Paired mutations in an antibody Fv modelled against a bacterial PC4 domain protein

The target was a bacterial transcriptional coactivator p15 (PC4) C-terminal domain-containing protein, whose residues carry no prefix here: MSQPAIKFRDGCLQVVVWRNTSTEGKTYYTVNPQRSYKTGDDTWKESDSLNGDDLLPMAELLREAYRWIREQKKADAMGRKEADQVTAK

The starting Fv had heavy (H:) and light (L:) chains, each numbered sequentially: VH: QVQLQQWGAGLLKPSETLSLTCAVYGGFSSSDSDSWIRQPPGKGLEWIGEIFLAGNTHYNPSLKSRVTMSVDTSKNQFSLKVSSVTAADTAVYFCARESILSFPSMVWGKGTTVTVSS VL: QSVLTQPPSASGTPGQRVSISCSGSSSNIGSKSVWWYQQLPGTAPKLLIFFNDKRPSGVPDRFSGSKSGTSASLAISGLRSEDEADYYCAAYEGYSNWEVFGTGTKVTVL

All structures and binding outcomes were computed predictions, and none was tested by experiment.

When introduced into the starting Fv, which served as the first working design, H:A54Y/H:N56R severely impaired predicted binding. In CDR-H2, H:A54 had rested against Q3, while H:N56 had packed against A5 and hydrogen-bonded to R19. The variant could not be placed reliably on the target, so crowding by the tyrosine and repulsion between the new arginine and R19 were only possible explanations. Neither mutation was kept.

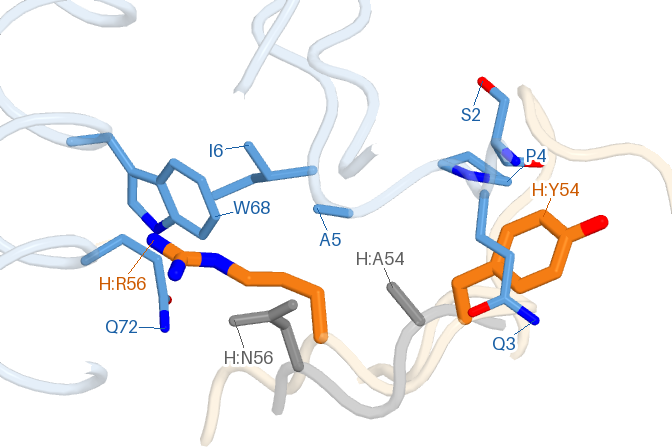
H:A54Y/H:N56R laid onto the earlier pose near target Q3, A5, W68 and Q72, with old side chains gray, new ones orange and target residues blue. In every panel, a dashed line is a polar contact in that particular model; the description keeps to bonds found in a majority of the models.

H:E98L/H:F103Q left the Fv a much weaker predicted binder and was discarded. H:E98 had formed salt bridges with K7 and R9, and H:F103 had lain against W44. No dependable pose emerged for this design, but leucine cannot pair with a positive charge and glutamine offers tryptophan less nonpolar surface, so either change could have been costly.

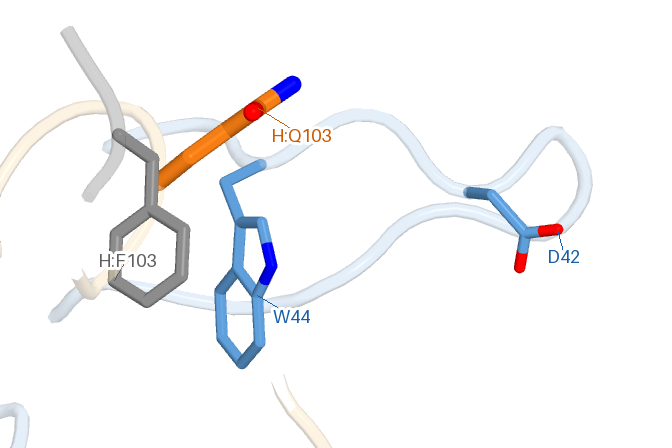
H:F103Q beside target D42 and W44.

For H:L101G/L:G94A, the computed verdict was improved binding, and this became the working design. H:L101 had made no consistent contact, whereas the glycine backbone hydrogen-bonded to E46. H:I100 left E46, H:F103 gained packing against G11 and C12, and H:L53 formed a main-chain hydrogen bond with P4. Removing an idle side chain may have let CDR-H3 settle closer, although a contribution from L:G94A, which grazed E64 before and after, could not be excluded.

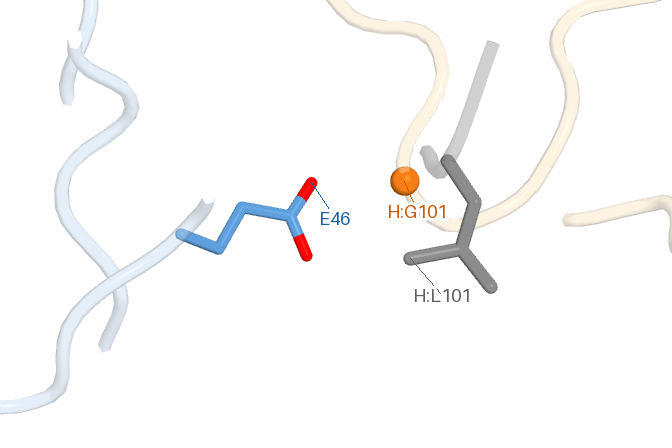
H:L101G beside target E46.

The H:L53Q/L:Y92E variant was assessed next, and its modelled binding was far weaker than that of the working design. H:L53 had packed against P4 and bonded to its backbone, while L:Y92 had held R9 through packing and a hydrogen bond. The variant gave no trustworthy pose and was set aside. In this background, the Fv may have depended on the tyrosine to secure R9.

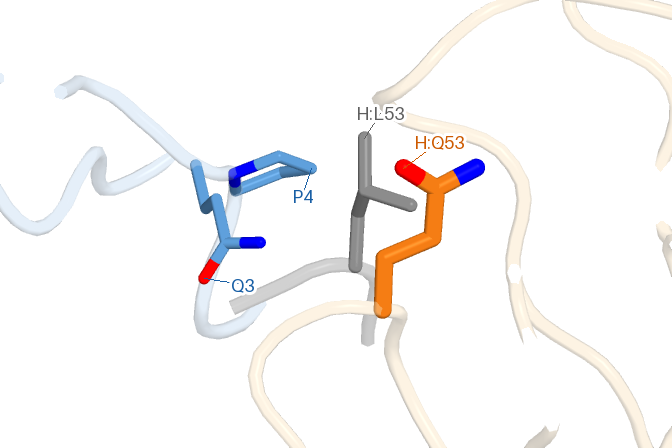
H:L53Q near target Q3 and P4.

With H:D32Y/H:H58N in place, the Fv was predicted to bind better, and both mutations were carried forward. H:D32 had formed a salt bridge with K7, yet the tyrosine made no lasting contact; H:N58 merely brushed I6, where the histidine had no steady partner. The larger changes lay elsewhere. H:E50 switched its salt bridge from R9 to K7, and the backbones of H:S99 and H:G101 bonded to R9 and Q14, respectively, while H:S33 released R9 and H:F103 left G11. Removing the aspartate may have freed K7 to pair with H:E50.

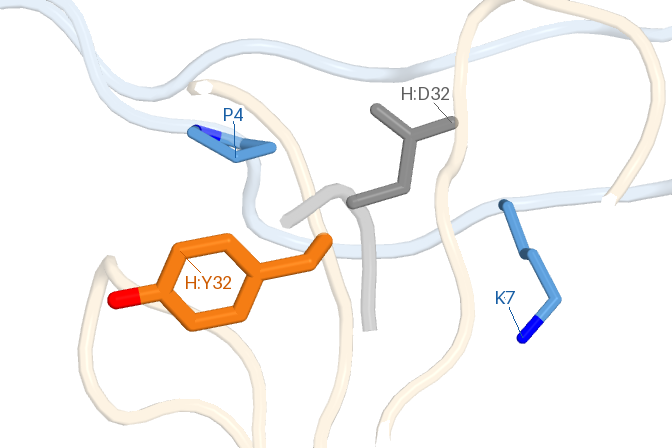
H:D32Y near target P4 and K7.

H:L53Q/L:Y92E was then considered in this new background, where it raised predicted affinity and joined the working design. H:Q53 kept the leucine's packing against P4 and restored the main-chain hydrogen bond, which had lapsed. L:Y92 by now only skimmed K7, as did the glutamate. L:F51 gained packing against R9, although H:S33 and H:E98 lost their bonds to K7 and H:S102 its bond to R9. The same pair had thus given opposite outcomes, perhaps because the tyrosine no longer held R9 and had become dispensable.

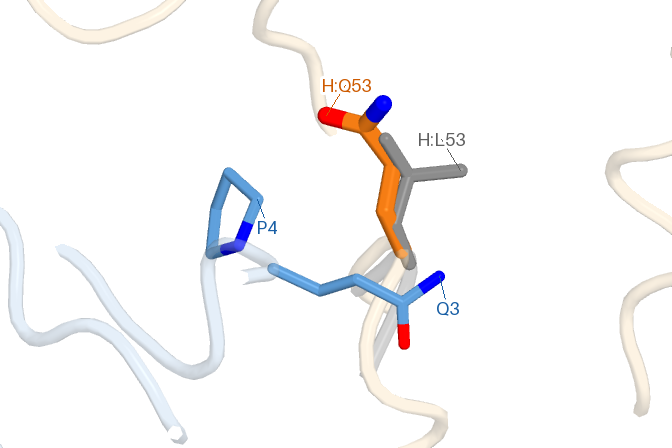
H:L53Q beside target Q3 and P4.

Introducing H:S102N/H:F103L impaired modelled binding, and the pair was not retained. The backbone at H:102 exchanged its hydrogen bond to Q14 for one to E46. Leucine still met W44 but lacked the backbone bonds that H:F103 had made to S36 and E46, and H:G101 also released Q14. Nonpolar contact with W44 was apparently insufficient to preserve the loop's fit.

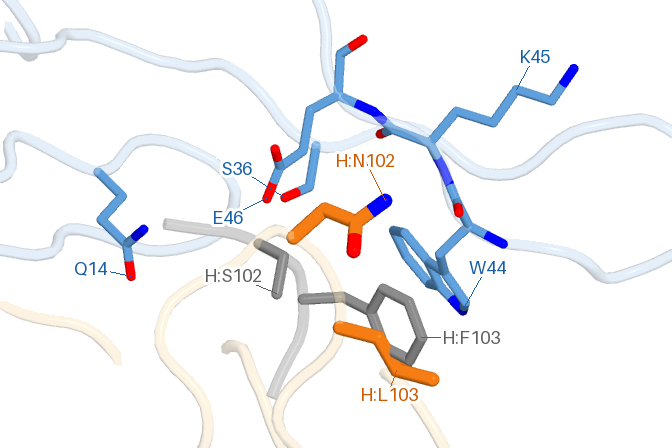
H:S102N/H:F103L among target Q14, S36, W44 and E46.

H:A54I/L:K54W made the Fv a far weaker binder in the prediction and was dropped. Isoleucine kept the alanine's contacts with Q3, A5 and R19, and tryptophan reached beyond the lysine's partner, W44, to C12, S36, Y37 and K38. Despite this added packing, the main-chain bonds from H:53 and H:54 to P4 disappeared, as did the bond from H:N56 to Q72. The extra bulk may have displaced CDR-H2 from the target strand.

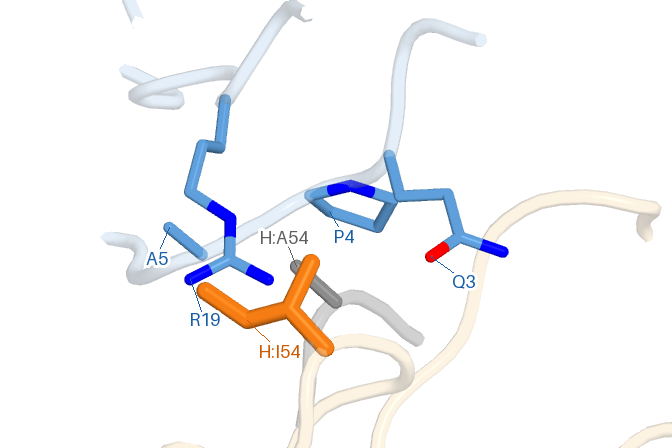
H:A54I among target Q3, P4, A5 and R19.

The computed verdict on H:I100G/H:F103Y was greatly worsened binding, so the working design stood. H:I100 had packed against P4 and K7, whereas glycine scarcely reached K7. Tyrosine stayed on W44 without the backbone bonds to S36 and E46. The H:E50 salt bridge to K7 and the packing of L:W35 against R9 were also lost, suggesting that a disturbance in CDR-H3 had spread across the interface.

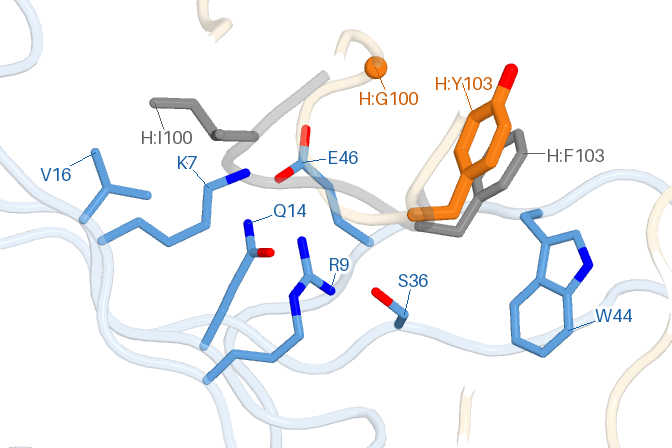
H:I100G/H:F103Y with target K7, S36, W44 and E46.

When the H:S33Q/L:F51R variant was assessed, its predicted binding fell far below that of the working design. Glutamine hydrogen-bonded to K7, which the serine had only grazed. L:F51 had covered R9, G11 and C12; arginine retained G11 and C12 and added hydrogen bonds to G11, Q14 and S36, but brought its positive charge close to R9. That repulsion, along with the loss of the bridge from H:E50 to K7, may have outweighed the new bonds.

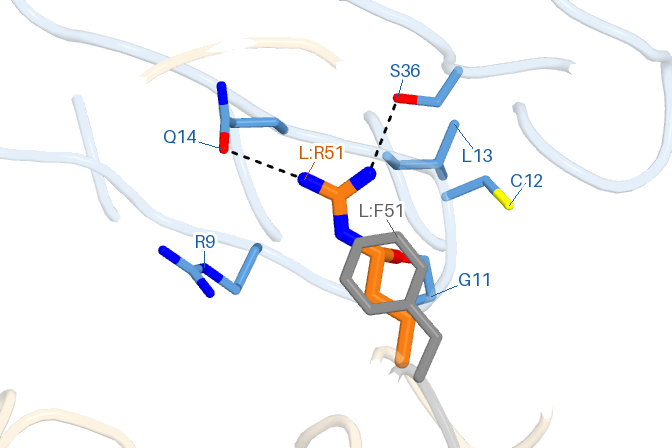
L:F51R among target R9, G11, C12, Q14 and S36.

With H:I100V/L:Y95F in place, the Fv was expected to bind worse, and neither mutation was adopted. The shorter valine kept K7 but met V16 in place of P4. Phenylalanine, lacking the tyrosine hydroxyl, retained only a marginal contact with E64. These small losses seemed to count for more than the new packing of H:S31 against P4 and W18.

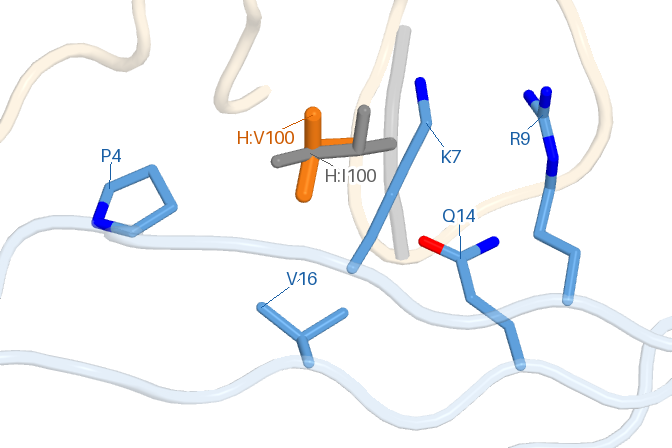
H:I100V near target P4, K7 and V16.

Relative to the working design, H:S99D/L:F50Y lowered predicted affinity. The framework residue L:50 lay against W44 with either ring. Aspartate might have been expected to attract R9, but it hardly touched that residue and lost the serine's backbone bond to it. H:G101 and H:S102 also released Q14, and H:E50 released K7, consistent with a shifted loop.

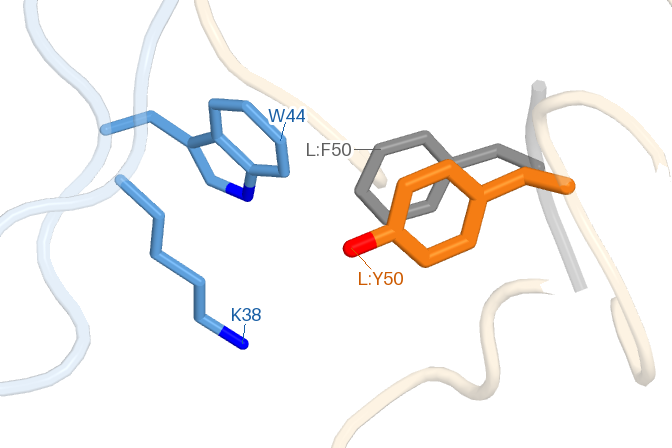
L:F50Y beside target K38 and W44.

When introduced into the working design, H:I100L/H:S102L impaired computed binding and was rejected. H:L100 preserved the packing against P4 and K7 and made a backbone bond to Q14, while H:G101 lost its own. H:L102 gave up the serine's bond to Q14 and most of its contact with E46, and the H:F103 backbone detached from S36 and E46. A bulky nonpolar residue at H:102 probably suited this polar patch poorly.

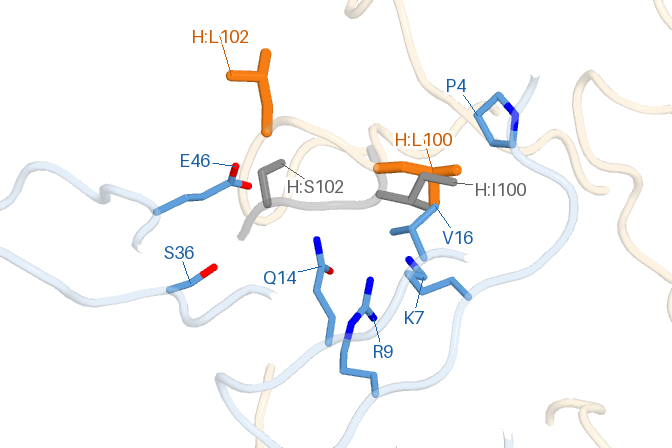
H:I100L/H:S102L with target P4, K7, Q14 and E46.

H:Q53T/L:E92Q left a much weaker predicted binder and was not carried forward. Threonine packed against Q3 and P4 but lacked the main-chain bond to P4, possibly because its branching constrained the backbone. L:Q92 remained peripheral, like the glutamate, though it no longer offered a negative charge near K7. H:E50 lost K7 and H:F103 lost S36, but the local contacts did not fully explain so large a decline.

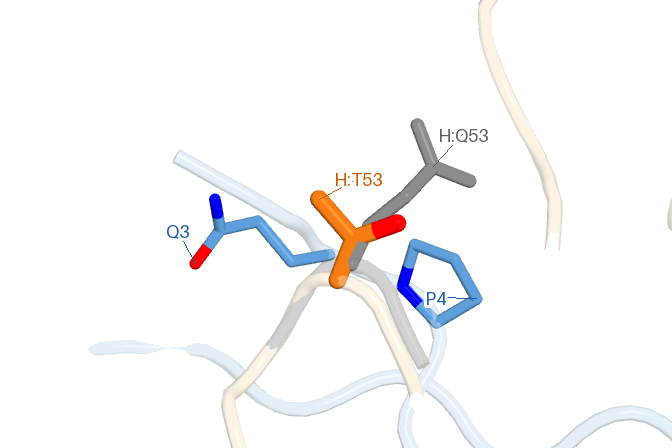
H:Q53T beside target Q3 and P4.

For H:I100T/L:S33T, the modelled verdict was sharply worsened binding, and the working design was unchanged. H:T100 kept K7 and bonded to Q14 through its backbone but no longer reached P4. L:T33 packed against G11 without the serine's hydrogen bond to that backbone. The salt bridges from H:E50 to K7 and from H:E98 to R9 also broke, which could explain why modest substitutions cost so much.

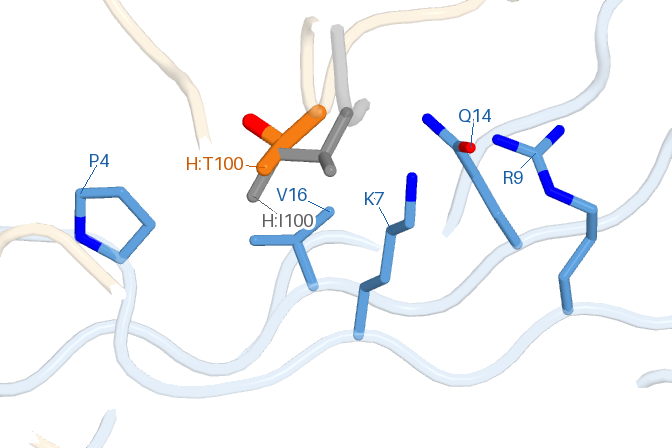
H:I100T among target P4, K7, R9 and Q14.

The H:S102N/L:Y95G variant showed weaker predicted binding than the working design. Asparagine again moved the backbone bond at H:102 from Q14 to E46, and glycine removed the ring that had rested on E64. H:F103 lost its bonds to S36 and E46, while H:I100 traded K7 for V16. Either the altered CDR-H3 or the missing ring could have been responsible.

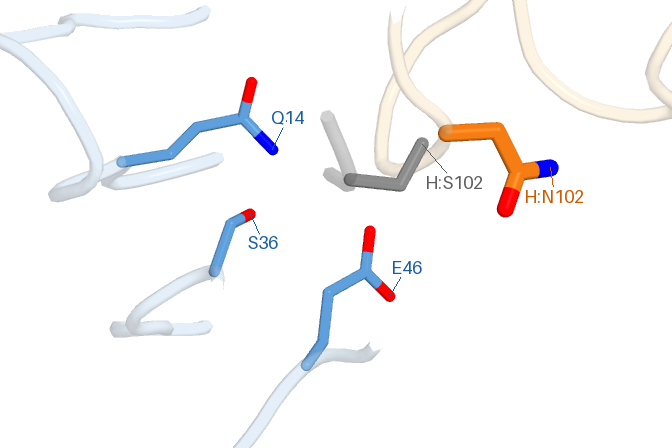
H:S102N near target Q14, S36 and E46.

With H:G101M/H:S102N in place, the Fv was predicted to bind less well, and the pair was not kept. Methionine found packing against Q34, but neither new residue retained its backbone bond to Q14, and asparagine only brushed E46. Although H:I100 picked up Q14, H:F103 again lost S36 and E46. Larger side chains appeared to hinder the close approach of this backbone segment.

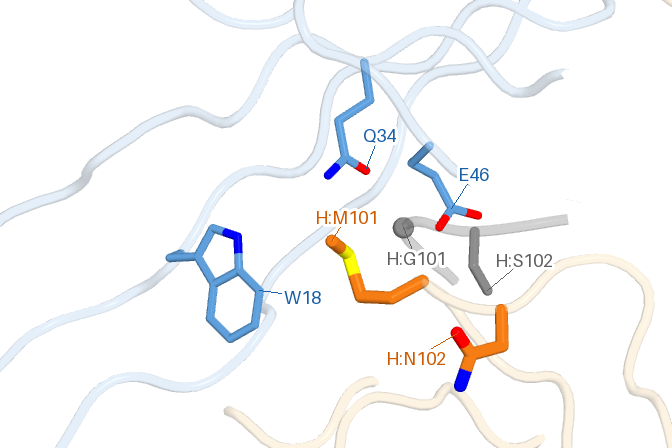
H:G101M/H:S102N near target W18, Q34 and E46, with the old binder laid onto the new pose.

The best design of the series therefore carried H:D32Y/H:L53Q/H:H58N/H:L101G/L:Y92E/L:G94A. Its interface was modelled with confidence, and its predicted binding was far better than that of the starting Fv.

Its sequence was: VH: QVQLQQWGAGLLKPSETLSLTCAVYGGFSSSYSDSWIRQPPGKGLEWIGEIFQAGNTNYNPSLKSRVTMSVDTSKNQFSLKVSSVTAADTAVYFCARESIGSFPSMVWGKGTTVTVSS VL: QSVLTQPPSASGTPGQRVSISCSGSSSNIGSKSVWWYQQLPGTAPKLLIFFNDKRPSGVPDRFSGSKSGTSASLAISGLRSEDEADYYCAAEEAYSNWEVFGTGTKVTVL

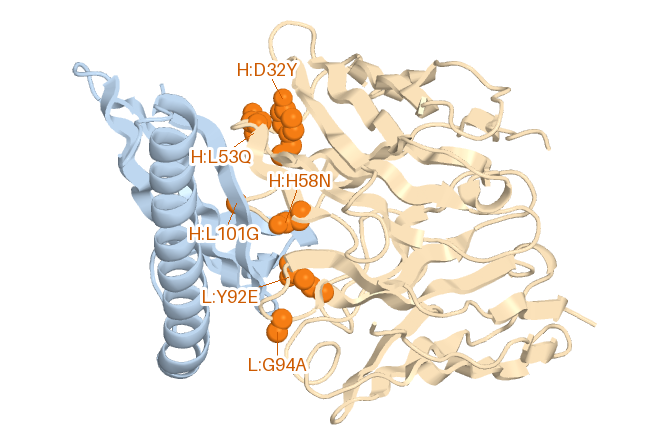
The whole final complex, with the target pale blue, the binder pale orange and side chains differing from the start as orange spheres.

Because mutations came in pairs, preferences at single positions remained inferences. The predictions favored acidic partners for the target's basic strand, with H:E50 on K7 and H:E98 on R9; a bridge from H:E98 to K7 recurred in weaker designs and seemed a poor substitute. In CDR-H3 they favored isoleucine at H:100 against P4 and K7, then a small glycine and serine and a phenylalanine at H:103, an arrangement that brought the backbone to Q14, S36 and E46 and the ring to W44. In CDR-H2, H:F52 covered A5 to K7, while glutamine at H:53 and a small alanine at H:54 accompanied main-chain pairing with P4. The preferred light chain supplied aromatic rings at L:50 for W44, L:51 for R9, G11 and C12, and L:95, as tyrosine, for E64, together with L:S33 bonded to G11 and L:K32 paired with E64.

The predictions disfavored positive charge beside R9, added bulk at H:54, H:101 or H:102, and a shortened side chain at H:100. Extra side-chain packing generally failed to compensate for lost backbone hydrogen bonds, and replacing L:Y92 was favored only in the background where it no longer engaged R9.